The site on this target, a DUF1330 domain-containing protein from Noviherbaspirillum pedocola, poses a problem of shape. It consists largely of alanines and prolines on helices and loops around a tryptophan, so a nanobody must bury shallow, mostly nonpolar surface with few polar groups to guide it. Every structure and binding outcome here comes from a model, and none is measured.

Target: MPNAYVVGKISVKDERKWVEYRNQVPATIAPWGGEVVFRGKKASDFAKENPYTDIVVIRFPSIEAAKAWEASPAYQSIIPLRQEAAEVMLTAYQA

Starting nanobody: QVQLVESGGGLVQAGGSLRLSCAASGRNFIVLQSGWFRQAPGKERDIVAAIEMNAPSTYYADSVKGRFTISRDNAKNTVYLQMNSLKPEDTAVYYCNALSWDIRLKLFYISWGQGTQVTVSS

A model of the two together, with the target as the first chain:
């Protein structure tokens, strides 16, 4: 089964709430075999402008696991905090 | 904090069955989700199955679909993995985990058991 990668592109609105949200995400992904494999801040745009300043990449063992995580009650419960904390584009890609 | 204890591992011939148990104990927690992972020698720890404790949702890795069944007994805070039609490639240390809500701190946290060996001989 090919891995899936969830890519979050982030523009922080409230730094305190963003830290609160971010600190809870690892516990919600672990039950599905998920692991944060990259976090970063944008350094440069090489082609076309990306309006987001931050990125996170989460690896899952399958697209089914990634979808199960996104739909999980635990993750869904912190989405209101995420929405107050940041603008987030969250996209799953299959390897 | 939550402590998890696995049991039910052992040696079985190919085609046989085993039932694993994972019992959660402790104070000031609610288990929201639990699951089984396995790690064979020289390999990464892989998800096997997951179950929501308060919803009907389950998840299975493709390699075990139709052969393994995850179930729960909420009164005992216990999760089970029924493993049927076992193959030599199922040989691994099996770990349970639990996603819990800490009632005092109001935070999610993940706990892992110590692991139980399952060996499937050909």
């Amino acid at each position: 089964m090919p891995n899936a990668y969830v890519v979050g592109k982030i523009s922080v609105k409230d730094e305190r709430k963003w830290v609160e949200y971010r600190n809870q995400v690892p516990a919600t992904i672990a039950p599905w075999g998920g692991e944060v494999v990259f976090r970063g801040k944008k350094a440069s745009d090489f082609a076309k402008e990306n309006p987001y300043t931050d990125i996170v990449v989460i690896r899952f063992p399958s697209i089914e696991a990634a979808k199960a995580w996104e739909a999980s009650p635990a993750y869904q419960s912190i989405i209101p905090l995420r929405q107050e904390a940041a603008e987030v584009m969250l996209t799953a890609y299959q390897a | 904090q939550v402590q998890l204890v696995e049991s039910g591992g052992g040696l079985v011939q190919a085609g046989g069955s085993l039932r694993l148990s994972c019992a959660a104990s402790g104070r000031n927690f609610i288990v929201l989700q639990s699951g089984w992972f396995r790690q064979a020698p020289g390999k990464e720890r892989d998800i096997v199955a997951a179950i929501e404790m308060n919803a009907p949702s389950t998840y299975y890795a493709d390699s075990v679909k139709g052969r393994f069944t995850i179930s729960r007994d909420n009164a005992k805070n216990t999760v089970y993995l029924q493993m049927n039609s076992l193959k030599p490639e199922d040989t691994a240390v099996y770990y349970c985990n639990a996603l819990s809500w800490d009632i005092r701190l109001k935070l999610f946290y993940i706990s892992w058991g110590q692991g139980t060996q399952v060996t499937v001989s050909s």

Numbering runs sequentially along each chain, not by an antibody scheme. Replacements are always in the binder, and each mutant is built on and compared with the incumbent, the best design so far.

We begin with Y59E+F108E. Y59 in CDR2 lies against target W32, E64 and A65 and hydrogen-bonds to S62, while F108 in CDR3 covers target T28 and A74. If these replacements are made, the binder is predicted to bind far worse. No reliable pose emerges, plausibly because carboxylates are costly to bury, especially beside target E64.

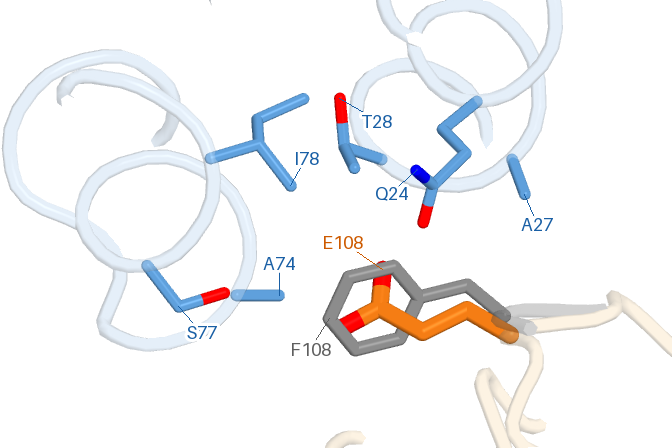
F108E on the earlier pose near target T28 and A74, with the old side chain gray, the new orange and target residues blue. The close-ups each come from a single predicted structure, whose polar contacts are dashed; the text goes by what most predictions agree on, which may be fewer bonds.

N97G+Y109H alters CDR3, where N97 grazes target A30 and P31 and Y109 makes no lasting contact. In predicted binding, the pair leaves the mutant far inferior to the incumbent. The model cannot place it confidently. Such sparse contacts do not explain that, though glycine might loosen the loop's base.

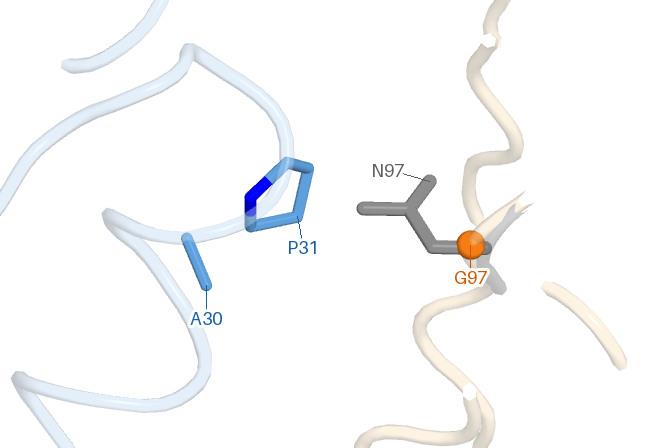
N97G on the earlier pose, beside target A30 and P31.

Y59T+N97I puts β-branched residues in place of the tyrosine on target W32 and the asparagine near target P31. This is a large computed loss for binding. The nanobody docks differently: T59 meets target Q76 and hydrogen-bonds to the A71 backbone, while I97 brushes target W32 and A68. The original fit seems to have been disrupted.

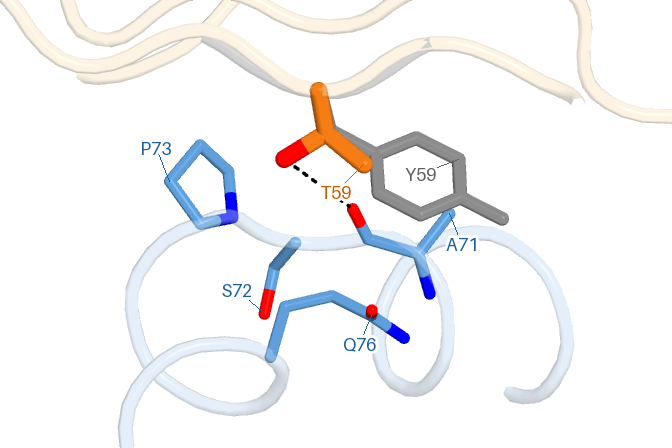
Y59T near target A71 and Q76, with the old binder laid onto the new pose.

Y109M+I110L changes the noncontacting tyrosine and its CDR3 neighbor, which rests on target A30 and P31. Under these replacements, predicted binding is better, and the mutant becomes the incumbent. L110 sits on target P31, and M109 still has no stable partner. The contacts offer no clear reason, though moving the branch point outward may let the loop settle more comfortably.

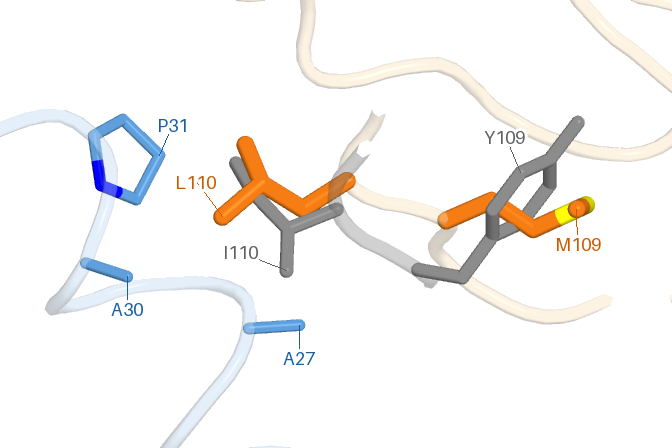
Y109M+I110L with target A27, A30 and P31.

In Q33W+Y59K, the CDR1 glutamine lying on target P31 and W32 is replaced along with the tyrosine beside target E64. For this variant, the modelled interface binds far worse. There is no dependable pose. An indole may crowd target P31, and any attraction between lysine and E64 appears insufficient.

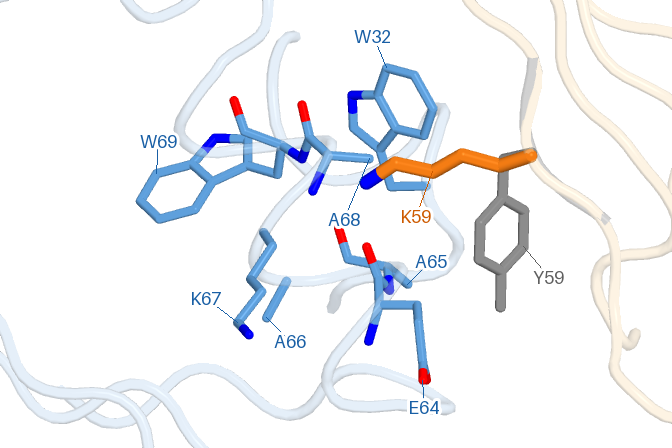
Y59K on the earlier pose, near target W32, E64 and A65.

A50M+Y59F+N97Y enlarges A50, a CDR2 contact with target W32, removes the hydroxyl from Y59 near target S62, and enlarges N97 near target P31. With these, the binder appears in the model to bind far less tightly. No convincing complex forms. Added bulk around target P31 and W32 is a reasonable suspect, but the effects cannot be separated.

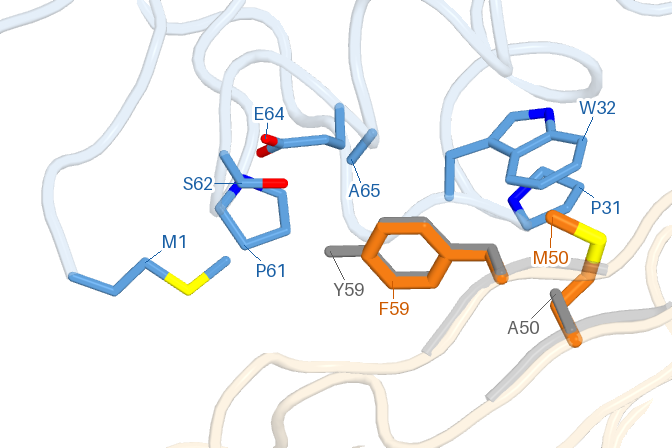
A50M and Y59F on the earlier pose, around target W32 and S62.

Y59H+F108L shrinks the aromatics on target W32 and A74, respectively. If both are made, the binder is expected to bind far worse. Its placement becomes uncertain, perhaps because two separate patches lose nonpolar cover together.

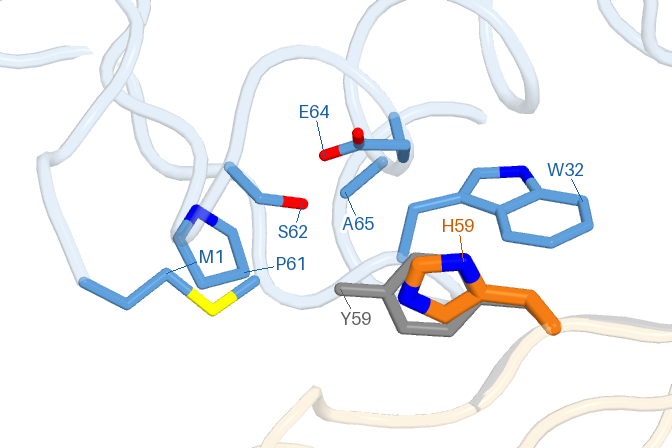
Y59H on the earlier pose, near target W32, S62 and E64.

Y59R+F108G+L110S replaces those same aromatics and the leucine on target P31. For predicted binding, this puts the mutant far below the incumbent. The model settles on no pose. Glycine and serine strip much of the hydrocarbon from CDR3, which arginine presumably cannot offset.

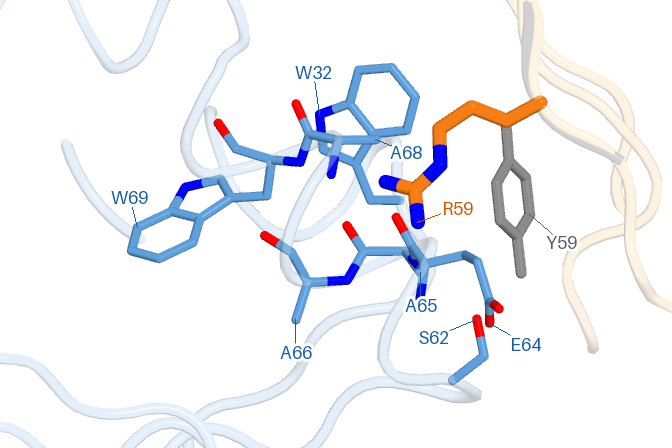
Y59R on the earlier pose, near target W32 and E64.

Y59F+L99V+F108M keeps its side chains nonpolar, changing both aromatics and L99, the CDR3 contact with target A27 and P31. The combination is a large predicted loss. Again no pose is trustworthy, suggesting that hydrophobicity is not enough without the right reach and shape.

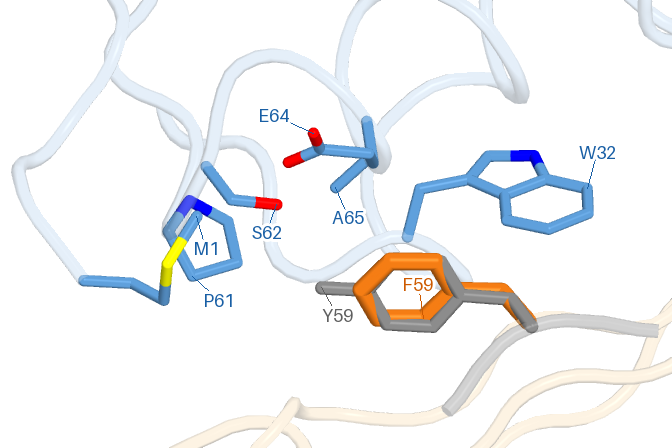
Y59F with target W32, S62, E64 and A65.

Q33A+E52D shortens the glutamine on target P31 and W32 and the CDR2 glutamate on target W32 and P73. Under this pair, computed binding is far better, and we carry both forward. A33 keeps target P31, and D52 keeps both its partners. Elsewhere, binder I47 reaches target G33, binder A55 reaches target P73, and binder Y59 reaches target P61. Trimming long polar side chains probably lets the surfaces close, though neither replacement can claim the credit alone.

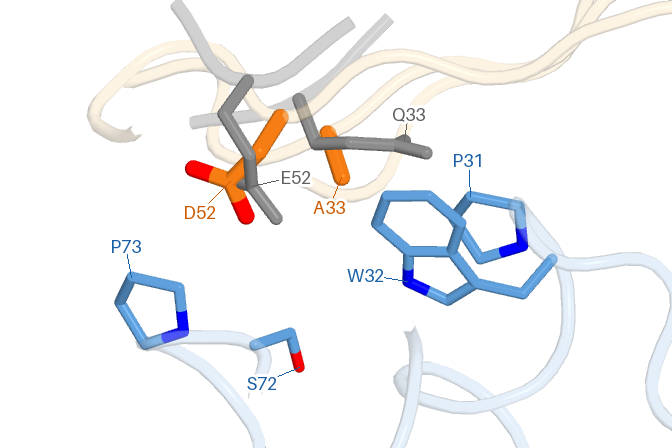
Q33A+E52D with target P31, W32 and P73.

Next comes Y59I+F108Q. Y59 now touches target W32, P61, S62, E64 and A65, and F108 spans target Q24, T28, A74 and I78. For this variant, the interface is predicted to bind about the same, so the incumbent stays. I59 retains target W32, E64 and A65, while Q108 hydrogen-bonds to target S77 and the A74 backbone. These bonds may offset lost packing, and the tyrosine's bond to S62 looks dispensable in this background.

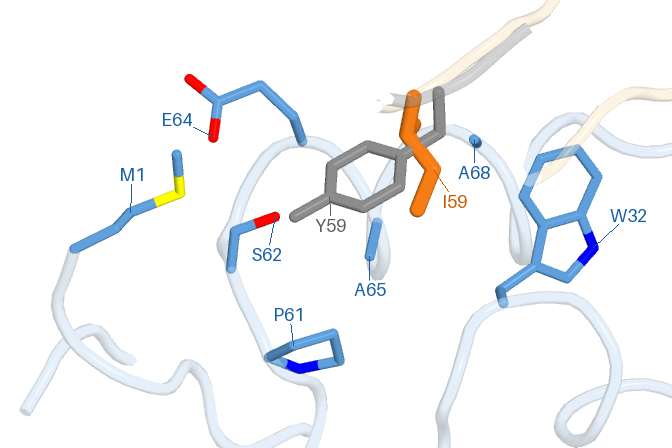
Y59I with target W32, S62, E64 and A65.

I51L+F108S+L110T changes a CDR2 residue that skims target W32, the broadly packed F108, and L110, now on target A27 and A30. With these, the modelled binder appears to hold far less tightly. L51 remains marginal, and S108 only grazes target A27. T110 keeps target A30 and hydrogen-bonds to the A27 backbone, which seems poor compensation for the lost nonpolar surface.

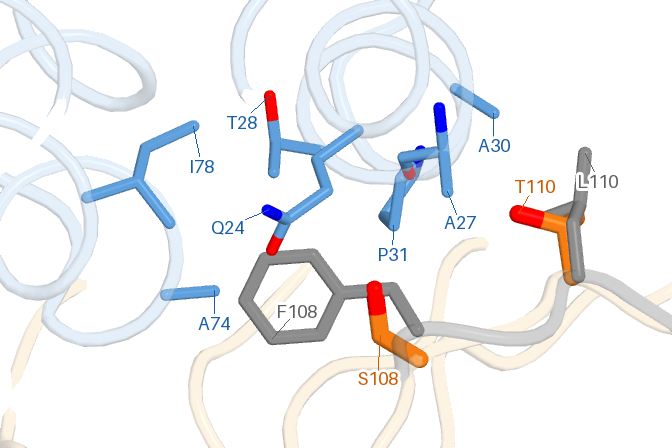
F108S and L110T near target A27, A30 and A74.

L32S+F108L alters binder L32 in CDR1, at the edge of target A74, and the phenylalanine covering that same alanine. If both are made, the binder is expected to bind about equally well, and neither is kept. S32 stays peripheral, while L108 rests on target A74 and hydrogen-bonds through its backbone to target Q24. Position 108 apparently needs no ring here.

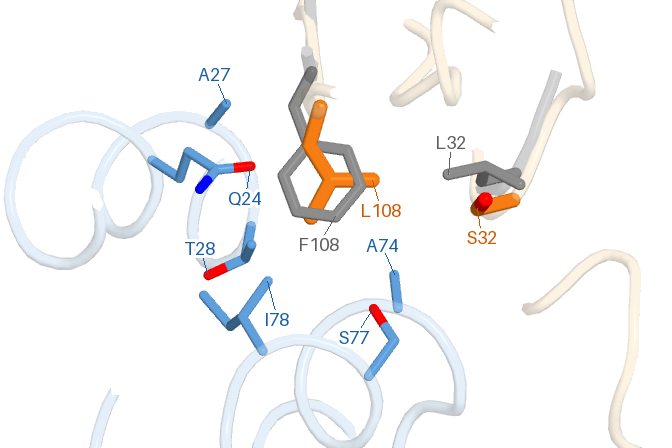
L32S+F108L near target Q24 and A74.

S34M+L99W enlarges a CDR1 serine just touching target P31 and the leucine on target A27, T28 and P31. In computed binding, the mutant is far inferior to the incumbent. It finds no credible pose, probably because there is too little room over the proline.

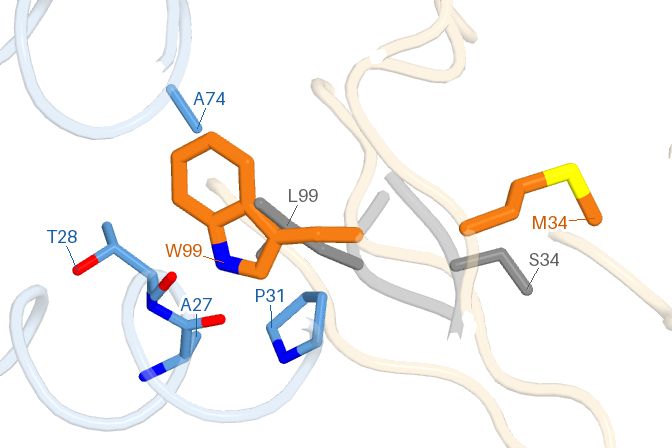
S34M+L99W around target A27, T28 and P31.

A33M+Y59L+F108Y changes the alanine on target P31, the tyrosine on target W32 and the phenylalanine on target A74 and I78. Together they are a large predicted loss. The docking is unresolved. Methionine may undo the close approach that alanine allows, though the other replacements could contribute.

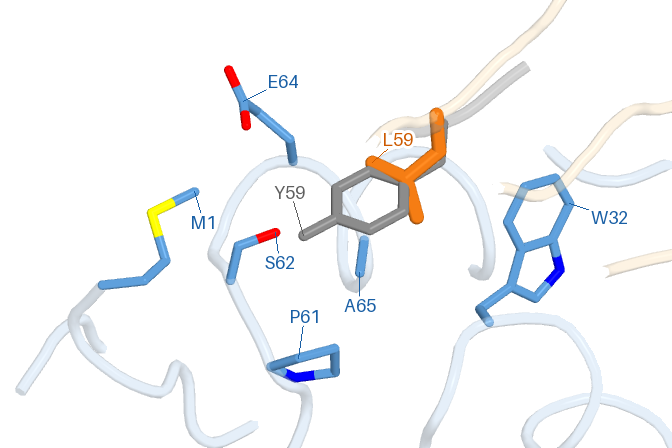
Y59L with target W32, E64 and A65.

L32Y+S57I+Y59L replaces the leucine skirting target A74, a CDR2 serine skirting target W32 and A68, and the tyrosine on target W32. Under these replacements, predicted binding is better, giving a new incumbent. Binder Y32 covers target P73 and A74, I57 fits against target W32, A68 and A71, and L59 holds target W32, E64 and A65. Firmer packing at the rim seems to outweigh the lost hydrogen bonds to target S62 and, from binder N97, to the target A30 backbone. Y59L is evidently tolerable in this company.

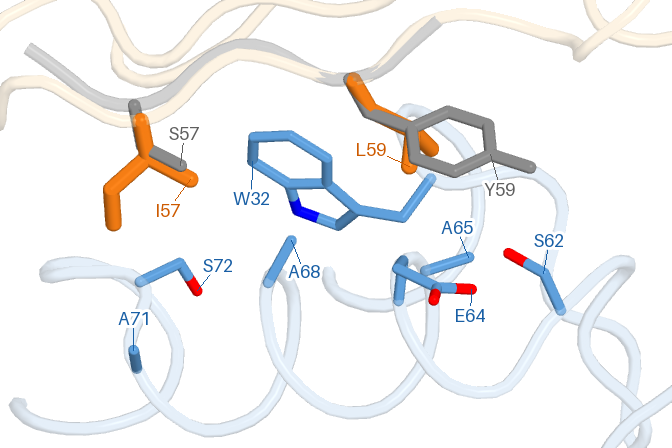
S57I and Y59L with target W32, A65, A68 and A71.

G35I+N97L adds hydrocarbon at a CDR1 glycine and the CDR3 asparagine, both lightly touching target P31. For this variant, the computed interface binds far worse. I35 lands on target W32 and A68, with L97 grazing them, while framework F37 loses target P31 and G33 and framework I47 loses target W32. The bulk seems to push the target out of its seat.

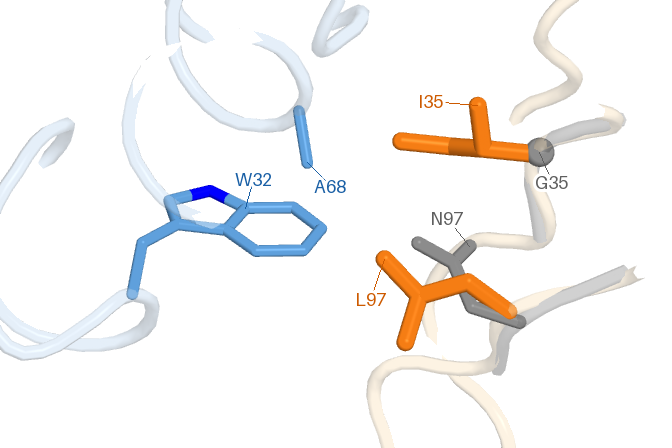
G35I+N97L near target W32 and A68, with the old binder laid onto the new pose.

Y32L+D52E restores the starting residues in place of the tyrosine on target P73 and A74 and the aspartate on target W32 and P73. With this pair, the binder appears to bind less tightly in the model. Neither new residue packs against target P73, binder A55 loses it too, and binder I57 leaves target W32 and A68. Binder N97 regains its hydrogen bond, but the packing around P73 appears to matter more.

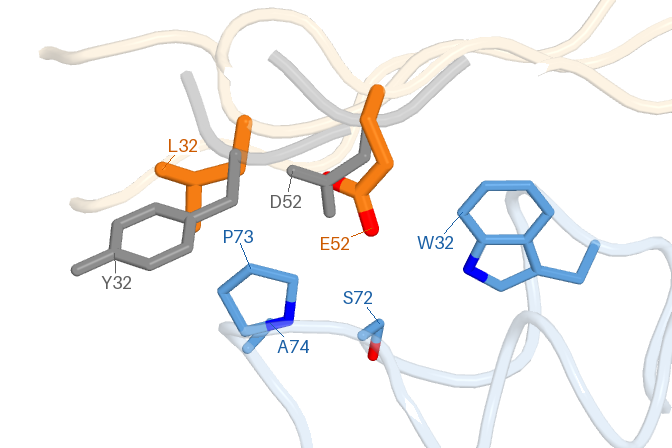
Y32L+D52E with target W32, P73 and A74.

The best design therefore carries L32Y+Q33A+E52D+S57I+Y59L+Y109M+I110L. It has a confidently modelled interface and is predicted to bind far better than the start.

Final nanobody: QVQLVESGGGLVQAGGSLRLSCAASGRNFIVYASGWFRQAPGKERDIVAAIDMNAPITLYADSVKGRFTISRDNAKNTVYLQMNSLKPEDTAVYYCNALSWDIRLKLFMLSWGQGTQVTVSS

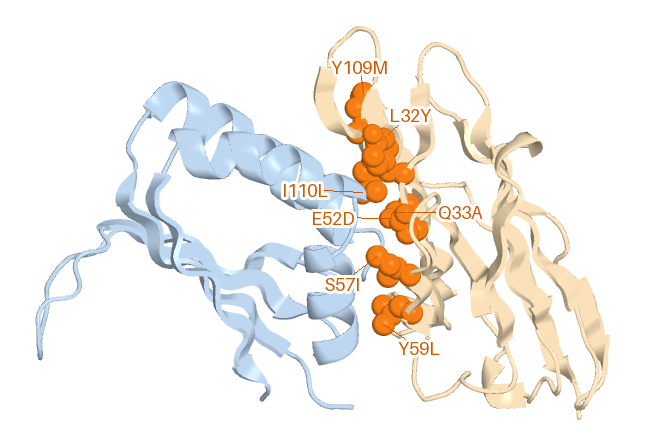
The final complex, target pale blue and binder pale orange, with side chains that differ from the start as orange spheres.

The predictions favor close, mostly nonpolar packing around target P31, W32 and P73. In the binder, that means small residues at 33, 34, 35 and 50, framework F37 and I47 left in place, and a short aspartate at 52. Aliphatic side chains at 57 and 59 cover target W32 and the neighboring helix, and tyrosine at binder position 32 covers target P73 and A74. In CDR3, leucines at 99 and 110 suit the target surface from A27 to P31, while 108 accepts phenylalanine, leucine or glutamine in a suitable background.

The predictions disfavor bulk over target P31, charge at binder positions 59 and 108, very small residues at 108, small polar ones at 110, and replacing N97. Because every mutant combines replacements, these preferences are inferences from groups of changes.